# Mutating a minibinder against an HTH hxlR-type protein

The target was a bacterial HTH hxlR-type domain-containing protein.

Target sequence: MKKIYNIGVEATMDVIGGKWKPIILCNLRHNPSRPGELRRQIPGISQKMLTQQLRELEIDNIIVRKVYNQVPPKVEYSLSPYGETLNGLLDILCSWGEGHVQTLKSMGEEVQVLE

Starting binder sequence: PKHLTDKELEELLDKYFGENAEKKPTREELEAAAESVGIPPENLSEKELIDSIMSAVLERYYRQ

Co-folded model of the target and the binder:
Amino acid sequence: MKKIYNIGVEATMDVIGGKWKPIILCNLRHNPSRPGELRRQIPGISQKMLTQQLRELEIDNIIVRKVYNQVPPKVEYSLSPYGETLNGLLDILCSWGEGHVQTLKSMGEEVQVLE
Amino acid sequence: PKHLTDKELEELLDKYFGENAEKKPTREELEAAAESVGIPPENLSEKELIDSIMSAVLERYYRQ
């Protein structure tokens, strides 16, 4: 069946939409990461949610899963070459978010972005 | 050692990472979870146990 989008951002949201997927991708940009490293970096995500989000990103060919044949078993995730094409978009999302926090600060809110 | 369900393993991991932080799992609980998924717990740090348990949970999910 033919899939039709009204505007291009709908296709973008099918791939990276939601609270967690852009955050996961930003963390994977720096280094391949084990799932435990992701949970340490992304407070508040549940195990079930992380598992589901990682699977969906892998199905969409945005991330790759590497399984090391060892004891204990080791799994790492990294951006695929296709997923790396999102880096510019992720930069823009981060820059906009930082500017938004500055706007909230100028309005008297006690907020900050940690590095 | 008793086999833990996927739900039980997920709940144990959520306790560890502090989302429901009032009761973190004991070392003994982590070792039992590792054994339930076939990971020998001897000589593994707490971090290594958690990482190995998480890897096993993810592999079970992919095999469904």

All structures and mutation effects described here came from computational predictions, not measurements.

1. The first candidate carried D14L in binder helix 1, where D14 had formed a salt bridge with target R39, touched S46 and hydrogen-bonded to the Q47 backbone. It was predicted to bind far worse than the starting design and was discarded. No reliable pose emerged, probably because leucine could make neither polar interaction.

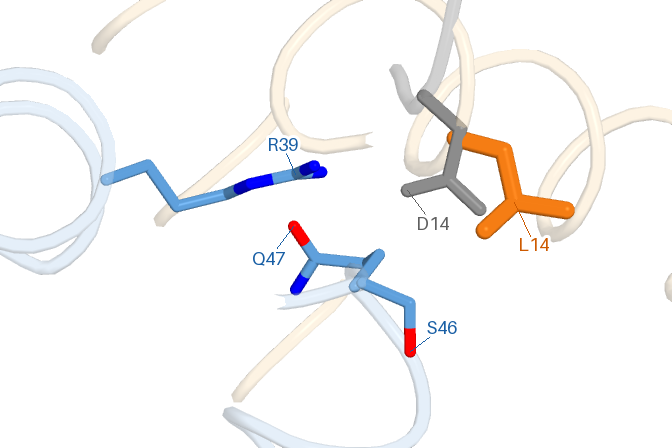
D14L overlaid on the earlier pose, with the old side chain gray, the new one orange, and target R39, S46 and Q47 blue. Only one of the repeated predictions is pictured each time, with dashes for its possible hydrogen bonds; the text counts only contacts that most of the models share.

2. Y62K replaced a helix 3 tyrosine that lay against target R55, E58 and R65 and hydrogen-bonded to E58. A much weaker binder was expected, so the starting design stayed. The candidate could not be placed confidently; lysine probably lost the ring's packing while bringing positive charge near two arginines.

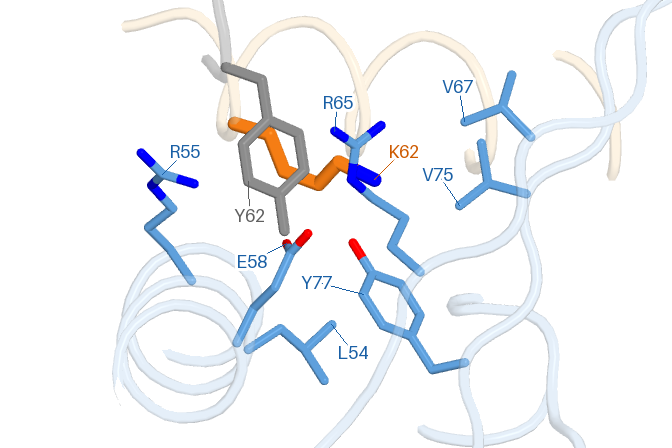
Y62K overlaid on the earlier pose, near target R55, E58 and R65.

3. S55D changed a helix 3 serine that touched target V75 and hydrogen-bonded to its backbone. This candidate was predicted to bind better and became the best design so far. The aspartate kept those contacts, packed against target K74 and formed a salt bridge with R34, suggesting that negative charge suited this basic patch.

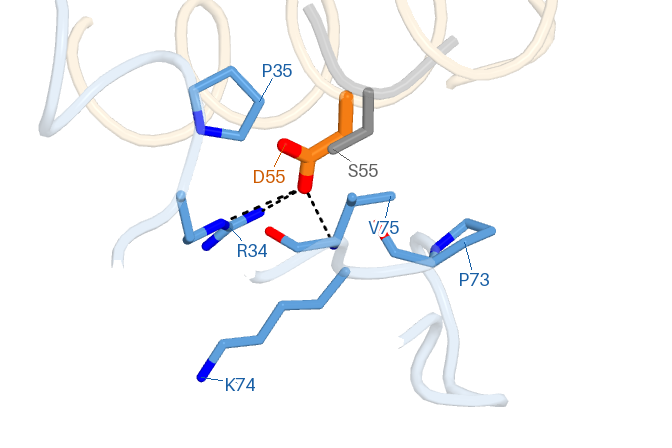
S55D beside target R34, K74 and V75.

4. M54W was combined with Y62K in helix 3. The methionine had touched target P35, G36 and R39, and the tyrosine target R55, E58, R65 and Y77. Predicted to bind far worse, the pair was dropped. Its pose was uncertain, but Y62K alone had done similar damage, so the tryptophan could not be judged.

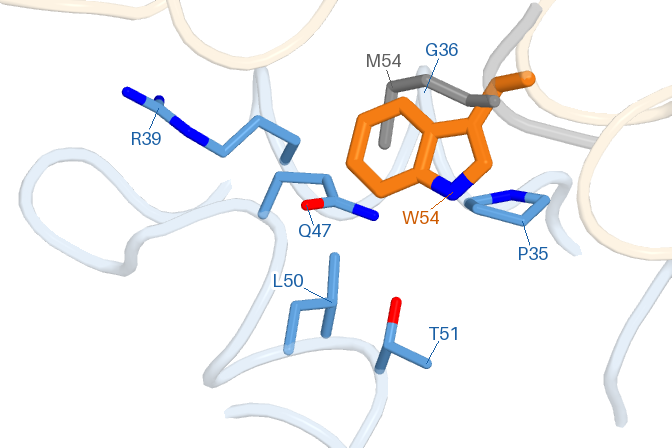
M54W near target P35, G36 and R39.

5. F17Y in helix 1 and K47D in helix 3 altered two residues touching target R40; the phenylalanine also met R39. The candidate was expected to be a weaker binder and was set aside. The tyrosine kept that packing and hydrogen-bonded to the target G36 backbone, while the aspartate made no lasting contact. Reversing the charge thus produced no salt bridge, although either mutation could have caused the decline.

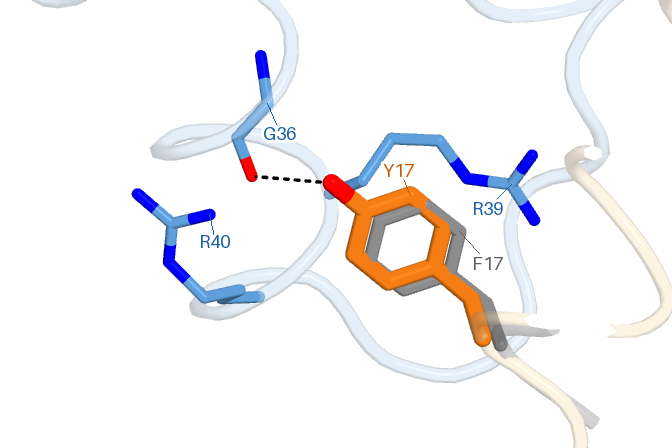
F17Y with target G36, R39 and R40.

6. K47Y and Y61T, both in helix 3, replaced a lysine beside target R40 and a tyrosine against target T51 and R55. Predicted binding was about the same, and neither was adopted. The new tyrosine still touched R40, the threonine reached only T51, and binder E59 lost its salt bridge to target R65. The lost contacts were perhaps dispensable, or offset by removing the lysine's repulsion.

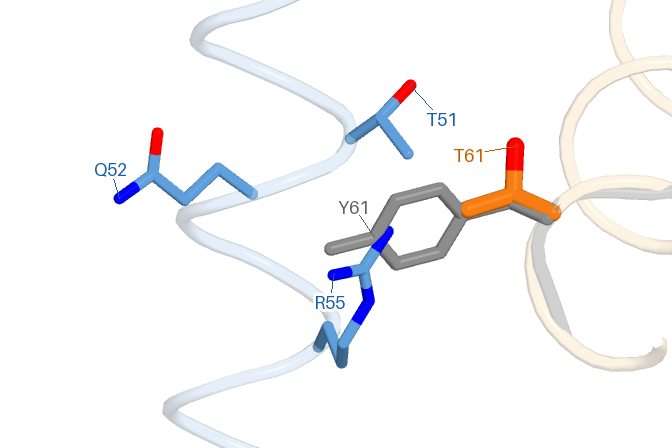
Y61T beside target T51, Q52 and R55.

7. E10L changed a helix 1 glutamate resting on target Q47 and K48, while M54Y changed the methionine against target P35, G36 and R39. The result was predicted to bind much worse and was rejected. No dependable pose was found. Crowding by tyrosine or loss of the glutamate were both plausible causes.

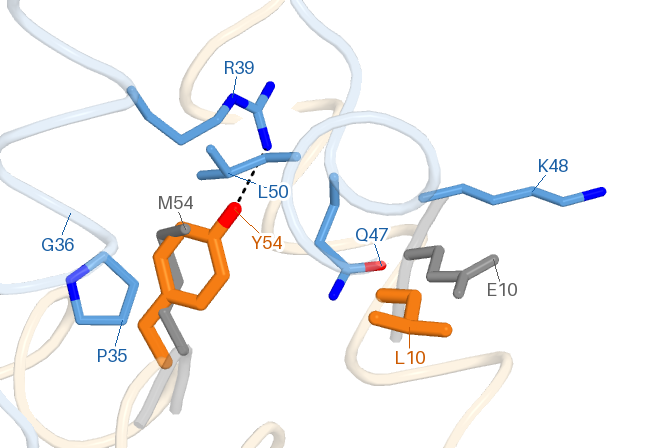
M54Y and E10L with target P35, G36, R39, Q47 and K48.

8. The next candidate paired E10K, at the glutamate touching target Q47 and K48, with K47Q, at the lysine touching target R40. It was expected to be a far weaker binder and was not kept. Glutamine retained the R40 contact, but binder K10 had no stable partner, possibly because target K48 repelled it.

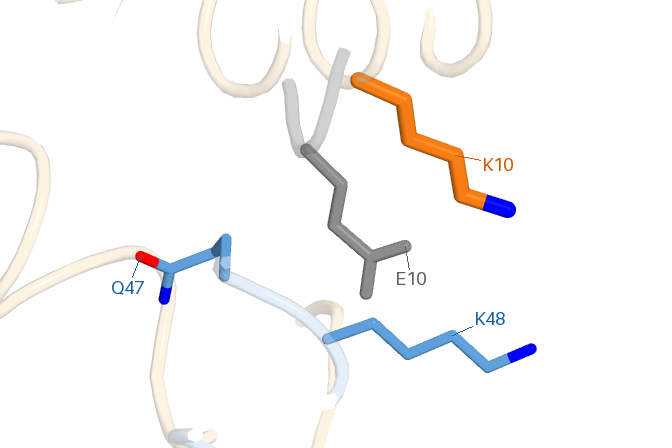
E10K near target Q47 and K48.

9. L13D replaced a helix 1 leucine touching target Q47, and Y61R the tyrosine against target T51 and R55. Binding was predicted to be worse, and both were dropped. The arginine contacted target Q47, K48 and T51. Binder D13 formed a salt bridge with target R39, while binder D14 lost its own and E10 lost its packing, so new contacts apparently displaced useful old ones.

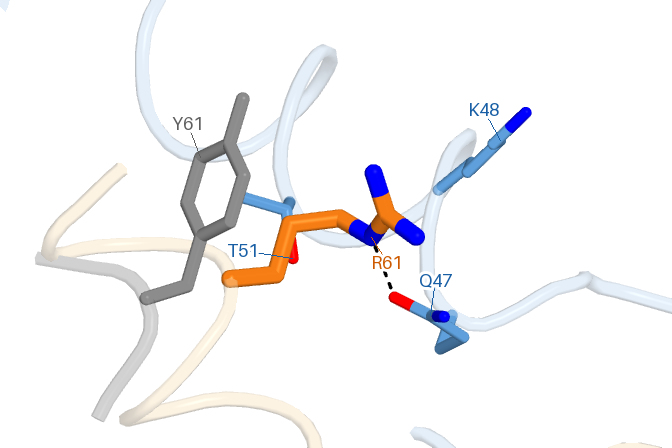
Y61R near target Q47, K48 and T51, with the old binder overlaid on the new pose.

10. D55R and Y62P replaced the aspartate paired with target R34 and the tyrosine against target R55, E58 and R65. This candidate was predicted to bind far worse and was discarded. Its placement was unreliable. Arginine may have repelled R34, and proline may have distorted the helix end besides removing the ring.

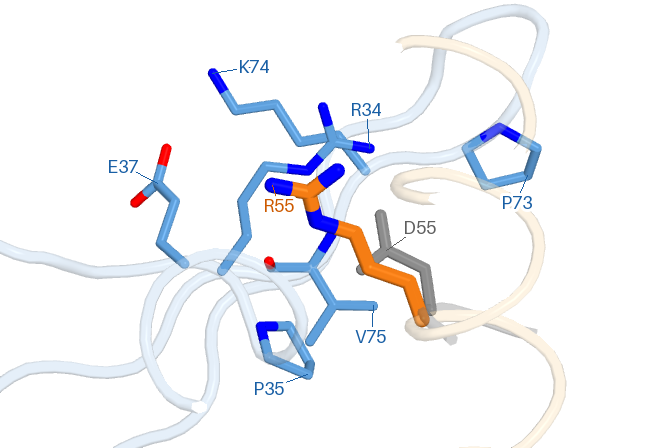
D55R overlaid on the earlier pose, near target R34, K74 and V75.

11. D14R and E59F removed acids in helices 1 and 3 that formed salt bridges with target R39 and R65, respectively. A weaker binder was expected, and neither mutation was retained. The arginine only grazed R39, and the phenylalanine rested on target P73. Losing the salt bridges probably outweighed this packing.

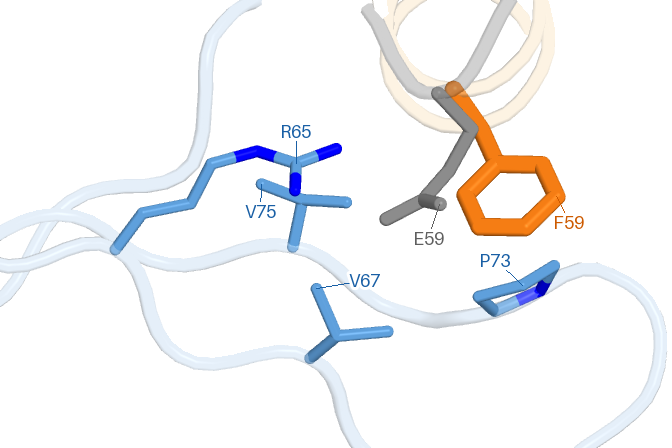
E59F among target R65, V67, P73 and V75.

12. F17D changed the ring lying against target R39 and R40, and I39W a binder loop residue touching target P72. The pair was predicted to bind much worse and was abandoned. No trustworthy pose remained. Aspartate may have been a poor substitute for aromatic packing, even beside arginines, or tryptophan too bulky.

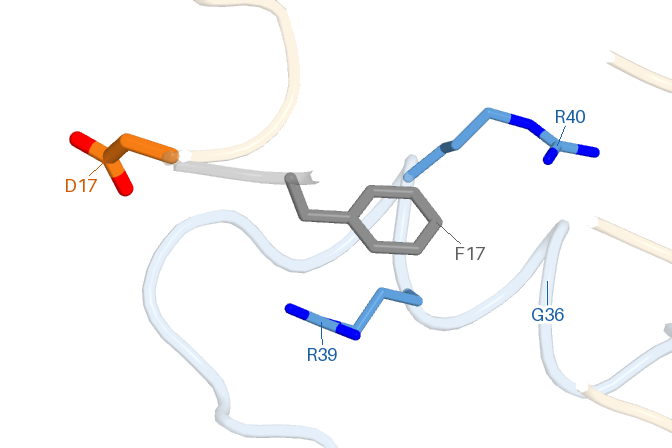
F17D with target G36, R39 and R40.

13. M54A and L58D altered helix 3, where the methionine touched target P35, G36 and R39 and the leucine target P35, T51 and Y77. Expected to be a stronger binder, this became the best design so far. Alanine only brushed P35 and G36. Aspartate still packed on P35 and Y77, adding a hydrogen bond to Y77 and a salt bridge with target R65. These bonds may have helped, although neither mutation was tested alone.

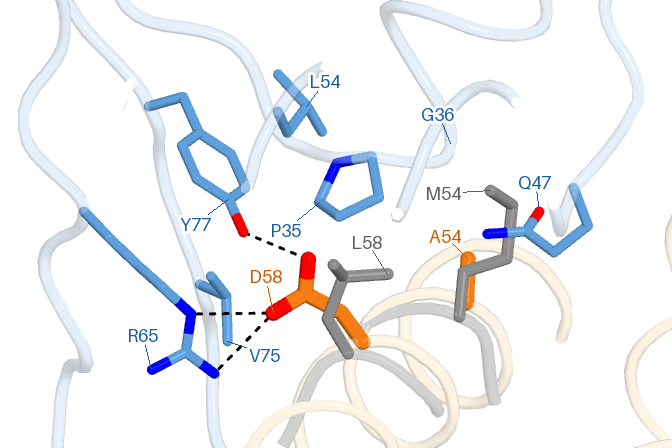
L58D and M54A with target P35, G36, R65 and Y77.

14. E10L and F17I changed helix 1 residues that by now touched target Q47 and target G36, R39 and R40, respectively. The candidate was predicted to bind far worse and was dropped. Leucine kept Q47, but isoleucine lost G36, and binder K47 and D51 lost packing on target R40 and R34. Removing the flat ring or the acid may have unsettled the wider interface.

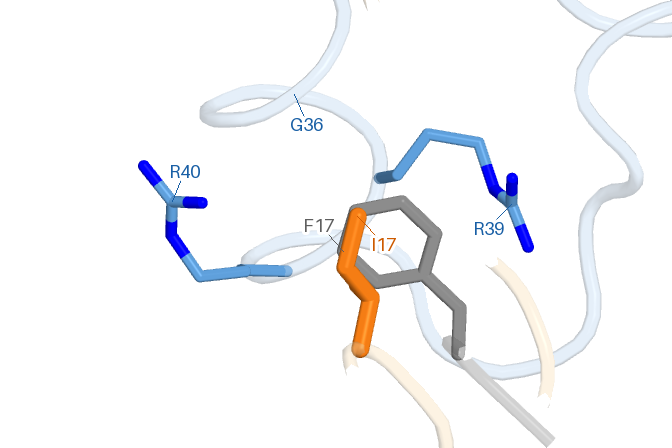
F17I beside target G36, R39 and R40.

15. A56M and E59I changed a helix 3 alanine without lasting target contact and a glutamate that now only skimmed target R65, V67, P73 and V75. Binding was predicted to be better, and both were carried forward. Methionine packed against P73 and isoleucine against P73 and V75, suggesting that together they covered this nonpolar patch more effectively.

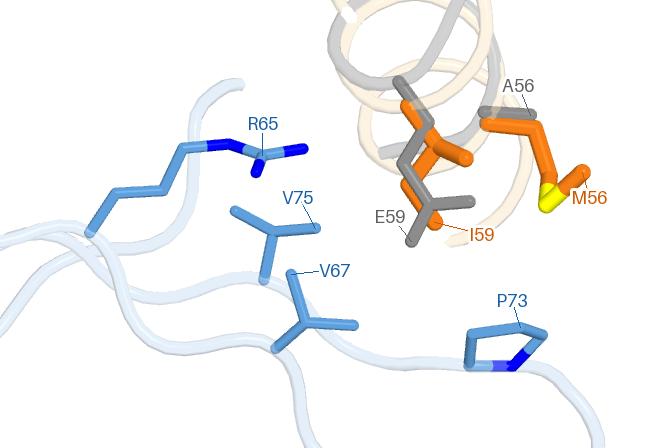
E59I and A56M with target R65, V67, P73 and V75.

16. Y61H and Y62E replaced adjacent tyrosines, the first contacting target T51, Q52 and R55 and the second target R55, E58 and R65. A far weaker binder was expected, so both tyrosines stayed. The complex could not be modelled confidently. As with Y62K, losing the ring at binder position 62 was a likely cause.

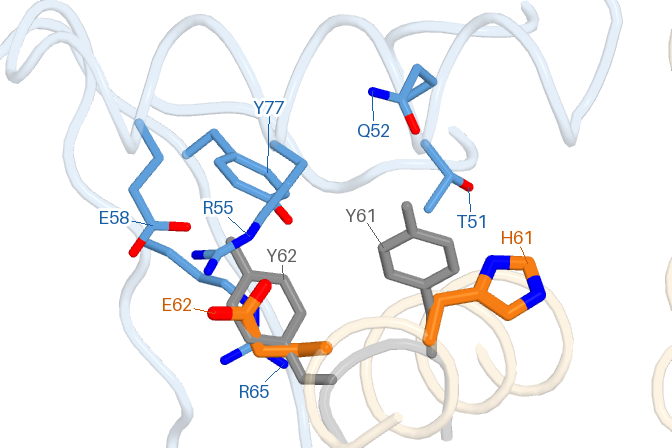
Y62E and Y61H overlaid on the earlier pose, near target Q52, R55, E58 and R65.

17. Y61A alone removed the ring that packed on target T51 and R55 and hydrogen-bonded to Q52. The candidate was predicted to bind about as well as the best design so far, which was retained. Alanine made only glancing contact with T51, suggesting that this tyrosine contributed little despite its contacts.

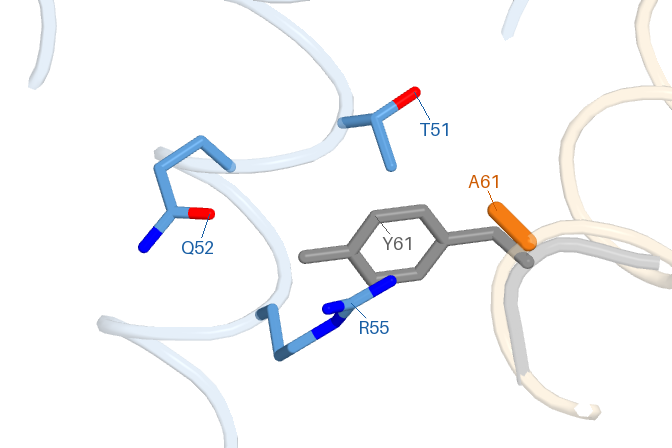
Y61A beside target T51, Q52 and R55.

18. L4Y changed a binder loop residue with no persistent target contact, and D58E lengthened the aspartate that met target P35, R65 and Y77. This candidate was predicted to bind far worse and was rejected. It gave no convincing pose. Glutamate may have been too long for the site, though an effect of L4Y could not be excluded.

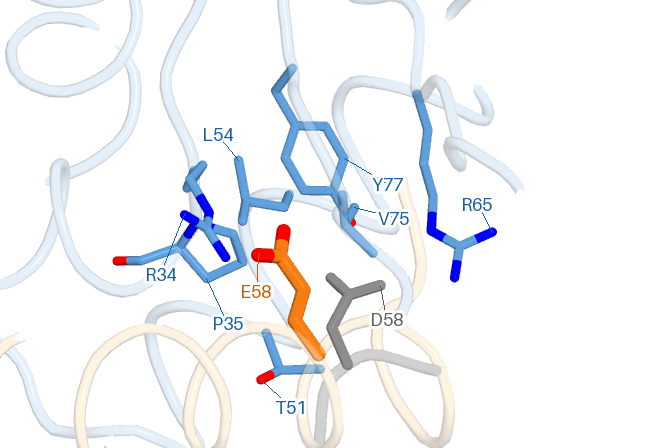
D58E overlaid on the earlier pose, near target P35, R65 and Y77.

The best design overall was candidate 15, carrying M54A, S55D, A56M, L58D and E59I. It had a confidently modelled interface and was predicted to bind far better than the starting design.

Final sequence: PKHLTDKELEELLDKYFGENAEKKPTREELEAAAESVGIPPENLSEKELIDSIADMVDIRYYRQ

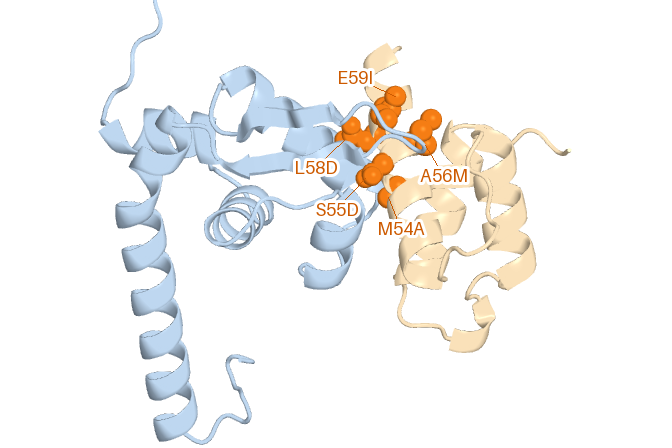
The final complex, with the target pale blue, the binder pale orange and side chains that differ from the start as orange spheres.

The predictions favored short acidic side chains facing the target's arginines: binder D14 at R39, D55 at R34 and D58 at R65, each also making a hydrogen bond. Single mutations supported the first two, whereas D58 arrived together with a small residue at position 54. They also favored aromatic rings, with binder Y62 against target R55, E58 and R65 and, less certainly, binder F17 against target G36, R39 and R40. Nonpolar residues at binder positions 56 and 59 jointly suited target P73 and V75, while position 61 tolerated small side chains.

The predictions argued against replacing binder D14 or Y62. On evidence from paired mutations only, they also discouraged replacing binder E10 or F17, placing large rings at 54 or positive charge at 55, and lengthening the acid at 58.